# Design review: an antibody Fv against the GTPase HflX

The target is HflX, a ribosome-associated GTPase, from the bacterium Stieleria varia; the sequence used may be only one domain of it. The binder is an antibody Fv with a heavy chain (HC) and a light chain (LC), each numbered sequentially from its own first residue. Every structure and every binding outcome here was computed; nothing was measured.

Target sequence: MKVSESDVAGTRCIIAGLVSAKDKDAPQHIDEVEAMLTRLGATVVGRVVQRRGVSSAKKPGGVTKMNAPLRAATIIGAGKVDELAAMASDRQADTVIFVNPLKTSQESRLKEITGCRVLSLG

Starting binder, HC then LC: VH: QVQLVQSGAEVVKPGASVKVSCKASGYNIKNYNLHWVRQAPGQGLEWIGSIYPKEGTINYAQKFQGRATLTVDTSISTAYMELSRLRSDDTAVYYCTRGGGYPRQNFQVWGKGTTVTVSS VL: DIVMTQTPLSLSVTPGQPASISCKSSQSLVSELGTNFLSWYLQKPGQSPQSLIYKASKRASGVPDRFSGSGSGTDFTLKISRVEAEDVGVYYCGQTYKPPHTFGSGTKVEIK

The site on the target combines an N-terminal stretch (S6 to T11), a loop (Q92 to D94), a helix (S105 to I113) and the strand end that follows it (G115 to R117). It is polar and carries both charges: acidic D7, D94 and E112 sit among basic R109, K111 and R117.

In the starting model, HC covered the N-terminal stretch and the loop. The side chains of N28 and N31 hydrogen-bonded to the backbone of G10, Y32 lay against D94, and K54 reached the backbone of S6 and D7. HC Y102 and R104, in CDR-H3, met the helix around E112. LC sat over the same helix through S31, L33, T35, F37 and K55.

Each step below made one or more mutations in the parent, meaning the best design so far.

## Step 1: HC G100→N

In terms of binding, HC G100→N was predicted to be a step backward from the parent. G100 sits in CDR-H3, where it only grazed the target's G115. With N there, the model gave no reliable placement for the new side chain. N is bulkier than G, and the extra size may have been hard to fit in this loop. The parent was unchanged.

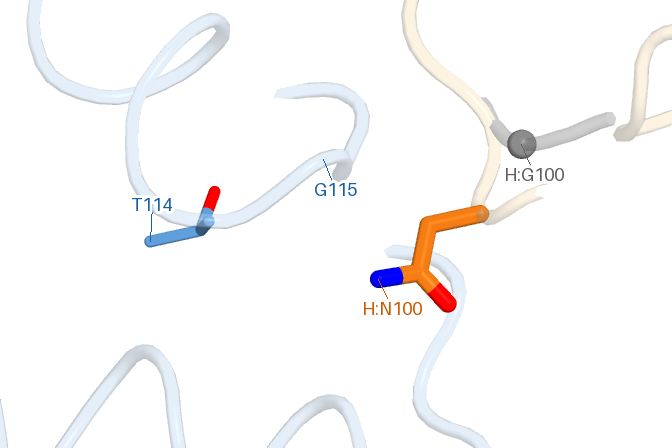
Close-up of HC G100→N near target residues T114 and G115, with the old side chain gray, the new one orange and the target blue. These views use one predicted model apiece and draw its polar contacts as dashes; the description keeps to bonds found in a majority of the models.

## Step 2: HC Y52→W + LC T35→R + LC Y54→K

With HC Y52→W, LC T35→R and LC Y54→K made together, predicted binding to the target went down by a large margin. In the parent, HC Y52 touched R117 lightly and LC Y54 touched S89 lightly, while LC T35 hydrogen-bonded to E112. None of the three replacements was placed reliably, so the model cannot say which did the harm. The parent was kept.

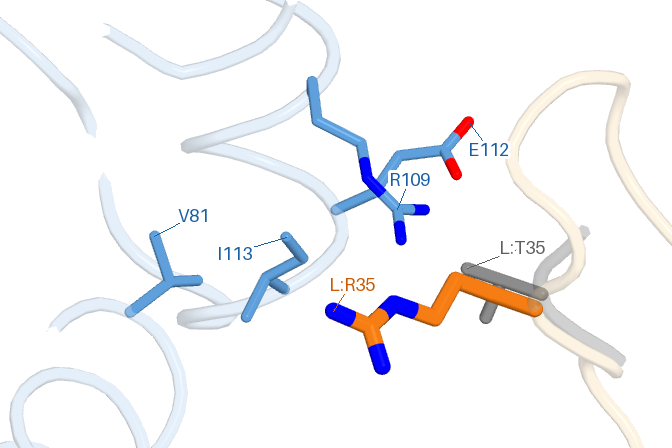
Close-up of LC T35→R, laid onto the earlier design's pose, near target residues V81, R109, E112 and I113.

## Step 3: HC Y32→H + HC K54→R + LC L33→Y

The variant with HC Y32→H, HC K54→R and LC L33→Y was predicted to bind the target more avidly than the parent. R54 kept K54's hydrogen bonds to the backbone of S6 and D7 and added one to A9, while still lying against the like-charged R117. LC Y33 covered S108 as well as R109 and E112, and its backbone hydrogen-bonded to R109. On the other side of the ledger, H32 made only slight contact with D94, and HC R98 lost its hydrogen bond to Q92. The gains at 54 and 33 may have outweighed those losses, but the mutations were not separated. All three were carried forward.

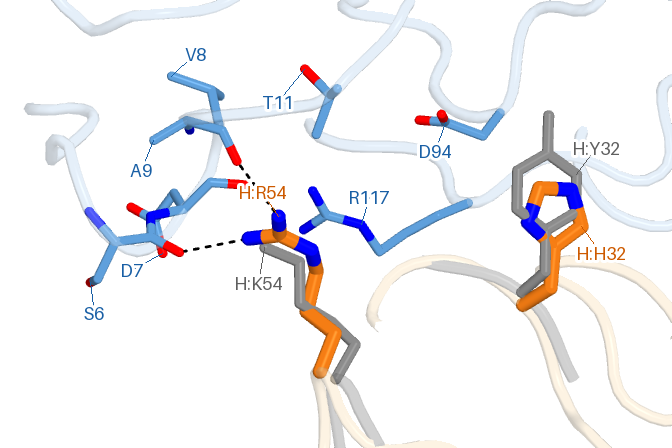
Close-up of HC K54→R and HC Y32→H near target residues S6, D7, A9, D94 and R117.

## Step 4: HC Y52→D + LC T35→R + LC F37→H

When HC Y52→D, LC T35→R and LC F37→H were introduced, the complex with the target was predicted to be weaker. The binder also settled in a different pose. D52 and H37 had no steady contact with the target, whereas F37 had packed against E112. R35 hydrogen-bonded to the backbone of E112, so that contact alone did not rescue the design. With the pose changed, blame cannot be assigned to one mutation. None was kept.

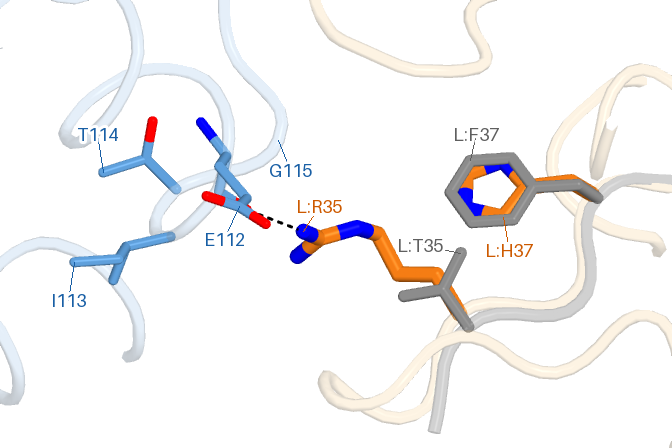
Close-up of LC T35→R and LC F37→H, with the old binder laid onto the new pose, near target residues E112, I113, T114 and G115.

## Step 5: HC N31→T

In terms of binding, HC N31→T was predicted to be a large step backward from the parent. N31, in CDR-H1, hydrogen-bonded to the backbone of G10 and to D94, and also packed against D94. T31 had no reliable placement. T is shorter than N and lacks its amide group, so it probably could not serve both partners. The parent kept N31.

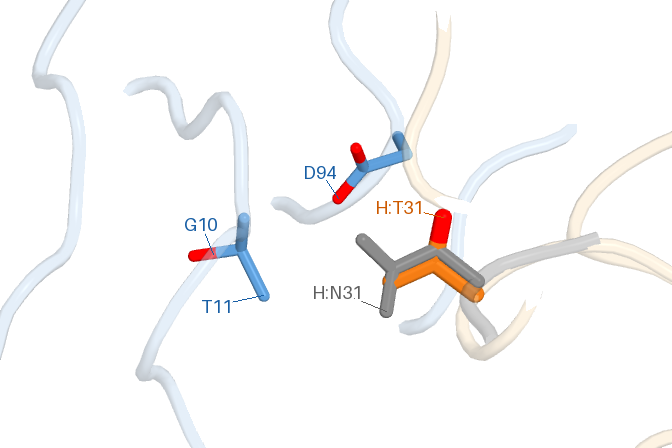
Close-up of HC N31→T, laid onto the earlier design's pose, near target residues G10, T11 and D94.

## Step 6: HC Y52→F

With HC Y52→F made, predicted binding to the target stayed about where it was. The mutation removes one hydroxyl from a CDR-H2 side chain that had only brushed R117; F52 packed against R117 more fully. Elsewhere, HC H32 packed on D94 and HC Y102 gained a hydrogen bond to E112, while the LC Y33 backbone lost its bond to R109. These shifts may have roughly cancelled. The parent kept Y52.

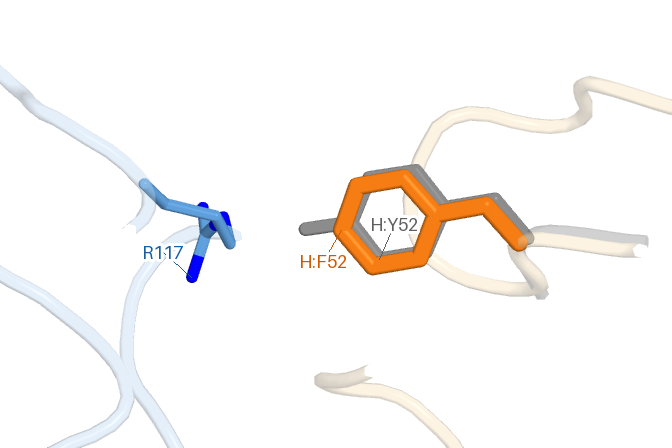
Close-up of HC Y52→F beside target residue R117.

## Step 7: HC G101→A

The HC G101→A variant was predicted to bind the target more avidly than the parent. This CDR-H3 residue pairs with G115, backbone to backbone, and that pairing survived. The new methyl group also packed against C116. A small apolar side chain seems to fill space here without disturbing the pairing. A101 was carried forward.

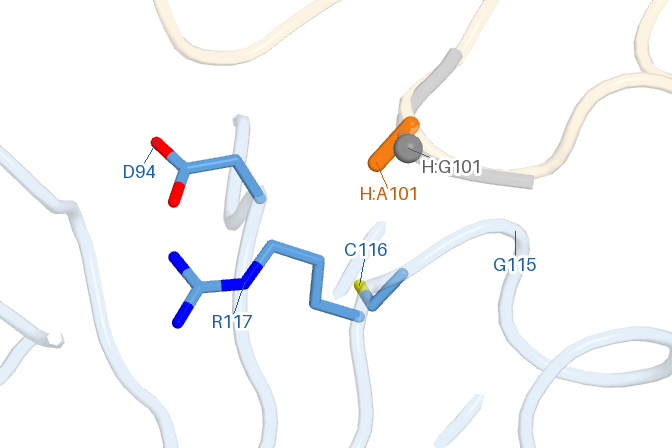
Close-up of HC G101→A near target residues D94, G115, C116 and R117.

## Step 8: HC N33→S

When HC N33→S was introduced, the complex with the target was predicted to be weaker. Neither N33 nor S33 touched the target steadily, so any effect would have to be indirect. HC N28 lost its hydrogen bond to G10 and HC R54 lost the one to A9, while HC R98 regained Q92 and A101 packed on D94. This mixed exchange does not clearly explain the result. N33 stayed.

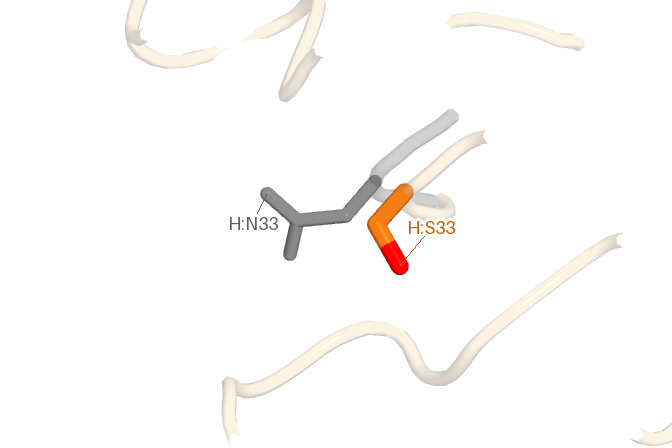
Close-up of HC N33→S, with no target residue close enough to be drawn.

## Step 9: HC N28→R + HC N31→W + HC Y102→N

In terms of binding, HC N28→R, HC N31→W and HC Y102→N together were predicted to be a large step backward from the parent. Both CDR-H1 asparagines had bonded to the backbone of G10. Y102 had spread over K111, E112 and G115 while its backbone paired with G115. The model placed none of the replacements reliably. Two compact polar side chains became bulky ones and a broad ring was lost, any of which could have contributed. All three were dropped.

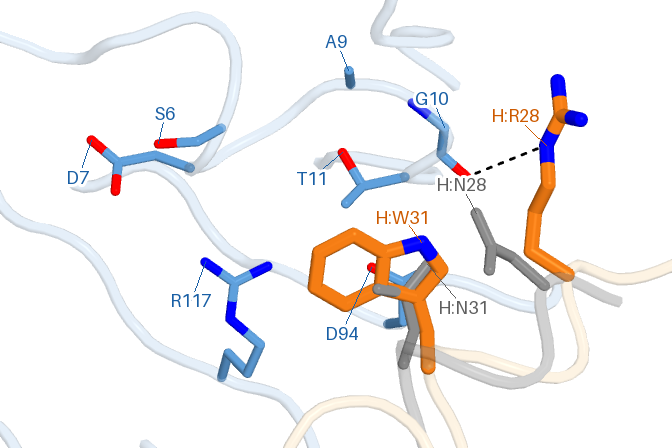
Close-up of HC N31→W and HC N28→R near target residues S6, D7, G10, T11 and D94.

## Step 10: HC H32→F

With HC H32→F made, predicted binding to the target went up. H32 had made only slight contact with D94; F32 packed against it. Around it, HC V2 came to rest on Q92, HC R98 hydrogen-bonded to Q92 again, and LC Y33 extended to S105. The larger, apolar ring probably offers more packing surface than histidine's. F32 was carried forward.

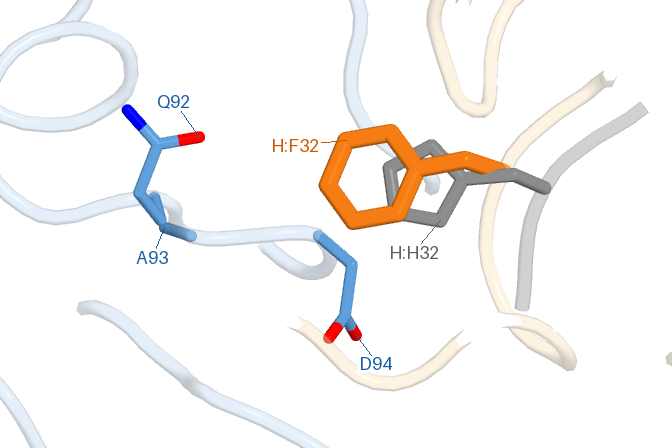
Close-up of HC H32→F near target residues Q92, A93 and D94.

## Step 11: HC R54→N + HC Y102→W + LC T35→L

The variant with HC R54→N, HC Y102→W and LC T35→L was predicted to bind the target far less avidly than the parent. W102 kept all of Y102's contacts. L35 gave up the hydrogen bond to E112 but packed on E112 and I113. N54 lost the bonds to the backbone of S6 and A9 and merely skimmed R117. The shorter side chain at 54 is therefore the likeliest cause, though it was not tested alone. The parent stood.

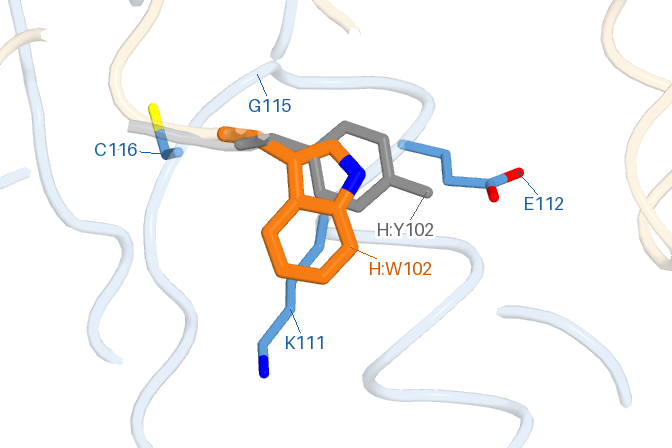
Close-up of HC Y102→W near target residues K111, E112, G115 and C116.

## Step 12: HC R104→L

When HC R104→L was introduced, the complex with the target was predicted to be much weaker. R104 had formed a salt bridge with E112 in the starting model but touched it only lightly in the parent. L104 had no reliable placement. Losing a positive charge near acidic E112 may have hurt, yet such a slight contact does not fully account for so large a drop. R104 was retained.

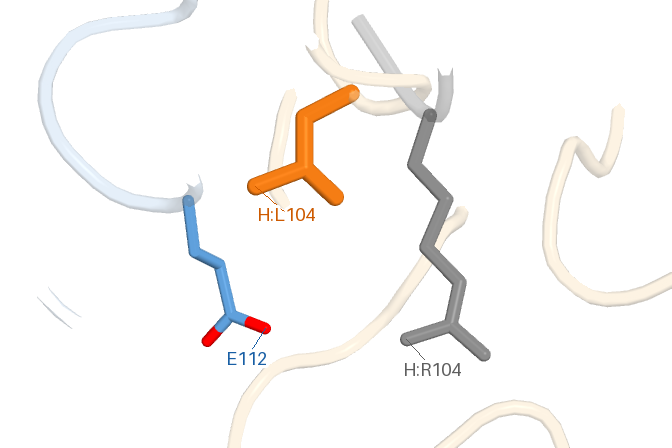
Close-up of HC R104→L, laid onto the earlier design's pose, beside target residue E112.

## Step 13: HC F32→Y + HC G100→I + HC Y102→I

In terms of binding, HC F32→Y, HC G100→I and HC Y102→I together were predicted to be a large step backward from the parent. Y32 still packed on D94, and I100 grazed G115 much as G100 had. I102, however, lost steady contact with K111, E112 and G115, and the contacts of HC V2 and R98 with Q92 also went. Losing the aromatic ring at 102 is the most visible damage, but the combination leaves its share uncertain. Nothing was carried forward.

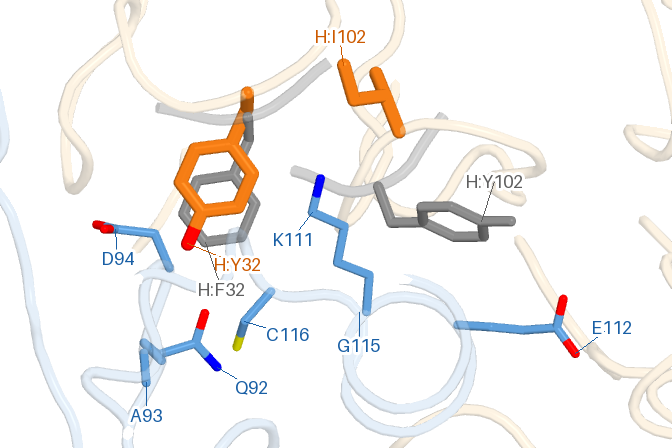
Close-up of HC Y102→I and HC F32→Y near target residues D94, K111, E112 and G115.

## Step 14: HC R54→K + HC A101→G + LC Y33→L

With HC R54→K, HC A101→G and LC Y33→L made together, predicted binding to the target went down by a large margin. This returned three positions to their starting residues while leaving F32 in place. K54 bonded to the backbone of D7 but not to S6 or A9, G101 kept its pairing with G115 but lost C116, and L33 no longer reached S105. Several small losses may have added up; their separate weights are unknown. The parent kept R54, A101 and Y33.

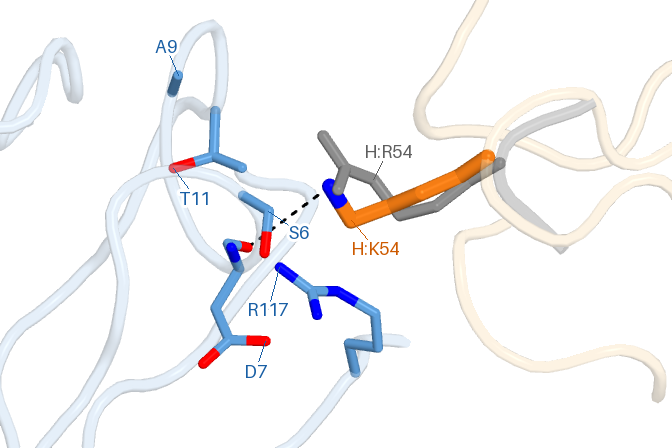
Close-up of HC R54→K near target residues S6, D7, A9 and R117.

## Step 15: LC Y33→K

The LC Y33→K variant was predicted to bind the target far less avidly than the parent. Y33, in CDR-L1, lay across S105, S108, R109 and E112; K33 covered only R109 and E112. K lacks the aromatic ring and brings a positive charge close to R109, which probably made it a poor substitute. Y33 remained.

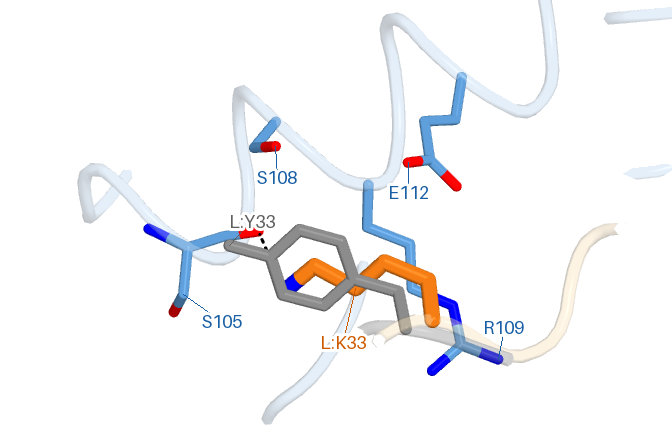
Close-up of LC Y33→K near target residues S105, S108, R109 and E112.

## Step 16: HC A101→D

When HC A101→D was introduced, the complex with the target was predicted to be much weaker. A101 had paired with G115 through its backbone and packed its methyl group on C116. D101 had no reliable placement. A larger, charged side chain probably suits this small apolar contact badly. A101 remained.

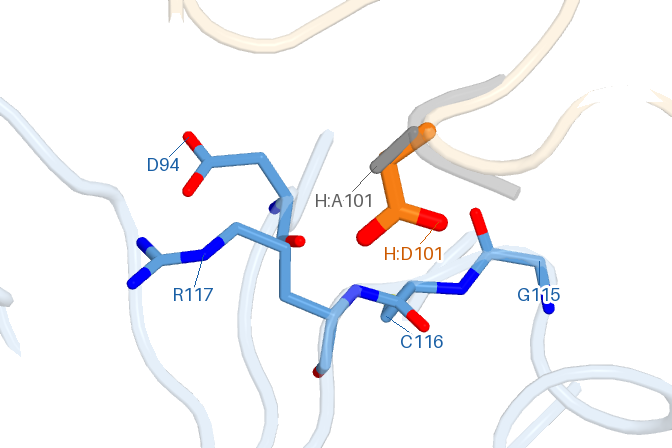
Close-up of HC A101→D, laid onto the earlier design's pose, near target residues D94, G115, C116 and R117.

## Step 17: LC Y33→I

In terms of binding, LC Y33→I was predicted to be a step backward from the parent. I33 still packed on R109 and E112 but lost S105 and S108, even as HC Y102 gained a hydrogen bond to E112. An apolar side chain without the broad ring probably covers too little of the helix. Y33 stayed.

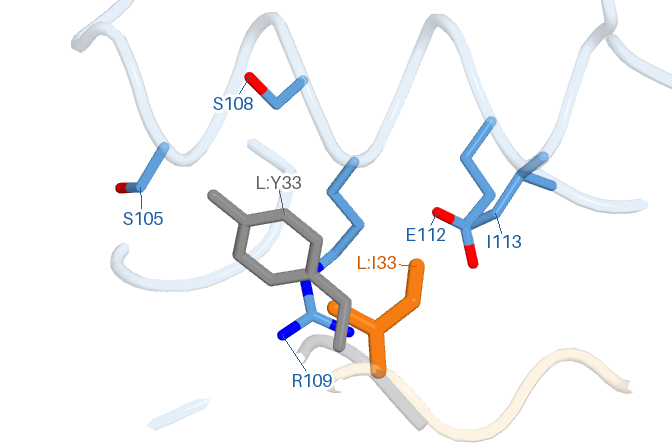
Close-up of LC Y33→I near target residues S105, S108, R109 and E112.

## The resulting design

The best design was the one reached at step 10. It differs from the start by HC Y32→F, HC K54→R, HC G101→A and LC L33→Y, and is predicted to bind far more strongly than the starting design. Its modelled interface is confident.

Final binder, HC then LC: VH: QVQLVQSGAEVVKPGASVKVSCKASGYNIKNFNLHWVRQAPGQGLEWIGSIYPREGTINYAQKFQGRATLTVDTSISTAYMELSRLRSDDTAVYYCTRGGAYPRQNFQVWGKGTTVTVSS VL: DIVMTQTPLSLSVTPGQPASISCKSSQSLVSEYGTNFLSWYLQKPGQSPQSLIYKASKRASGVPDRFSGSGSGTDFTLKISRVEAEDVGVYYCGQTYKPPHTFGSGTKVEIK

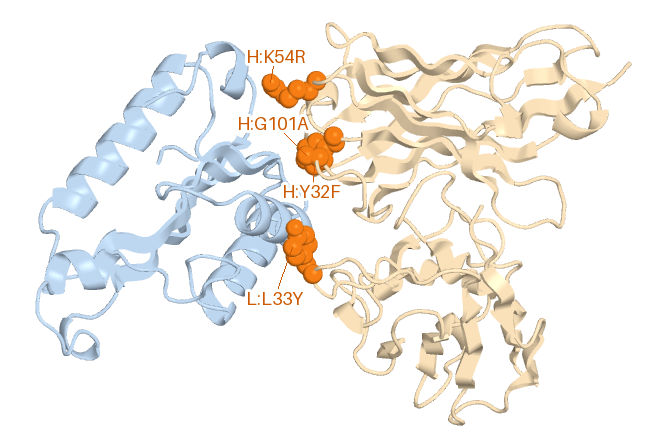
The whole final complex, with the target pale blue, the binder pale orange and the side chains that differ from the start shown as orange spheres.

## What this target wants from a binder

The predictions favor an HC that holds the N-terminal stretch with polar side chains. N31 should stay: T alone was predicted to be much worse, and W failed in a combination. N28 makes a similar bond to G10, but was changed only alongside others. At 54, a long, positively charged side chain that reaches target backbone looks best, with R preferred to K or N, although every comparison there was bundled. At 32, F was favored over H in a direct test; Y was never isolated.

In CDR-H3, position 101 wants a small apolar residue. A was favored over G, and D should be avoided. G100 is best left alone, as is R104. Y102 offers a broad aromatic surface for K111, E112 and G115; I and N accompanied large predicted losses, and W kept the contacts but remains unresolved.

On LC, Y33 is the key to the helix: I and K were each predicted to be worse, and L fell short in a combination. T35 and F37 also face E112, and no replacement tried there appeared in an improved design, though none was tested alone. HC Y52 tolerates F, so it is a less promising place to seek gains. HC N33 is a caution that a residue without steady target contact can still matter.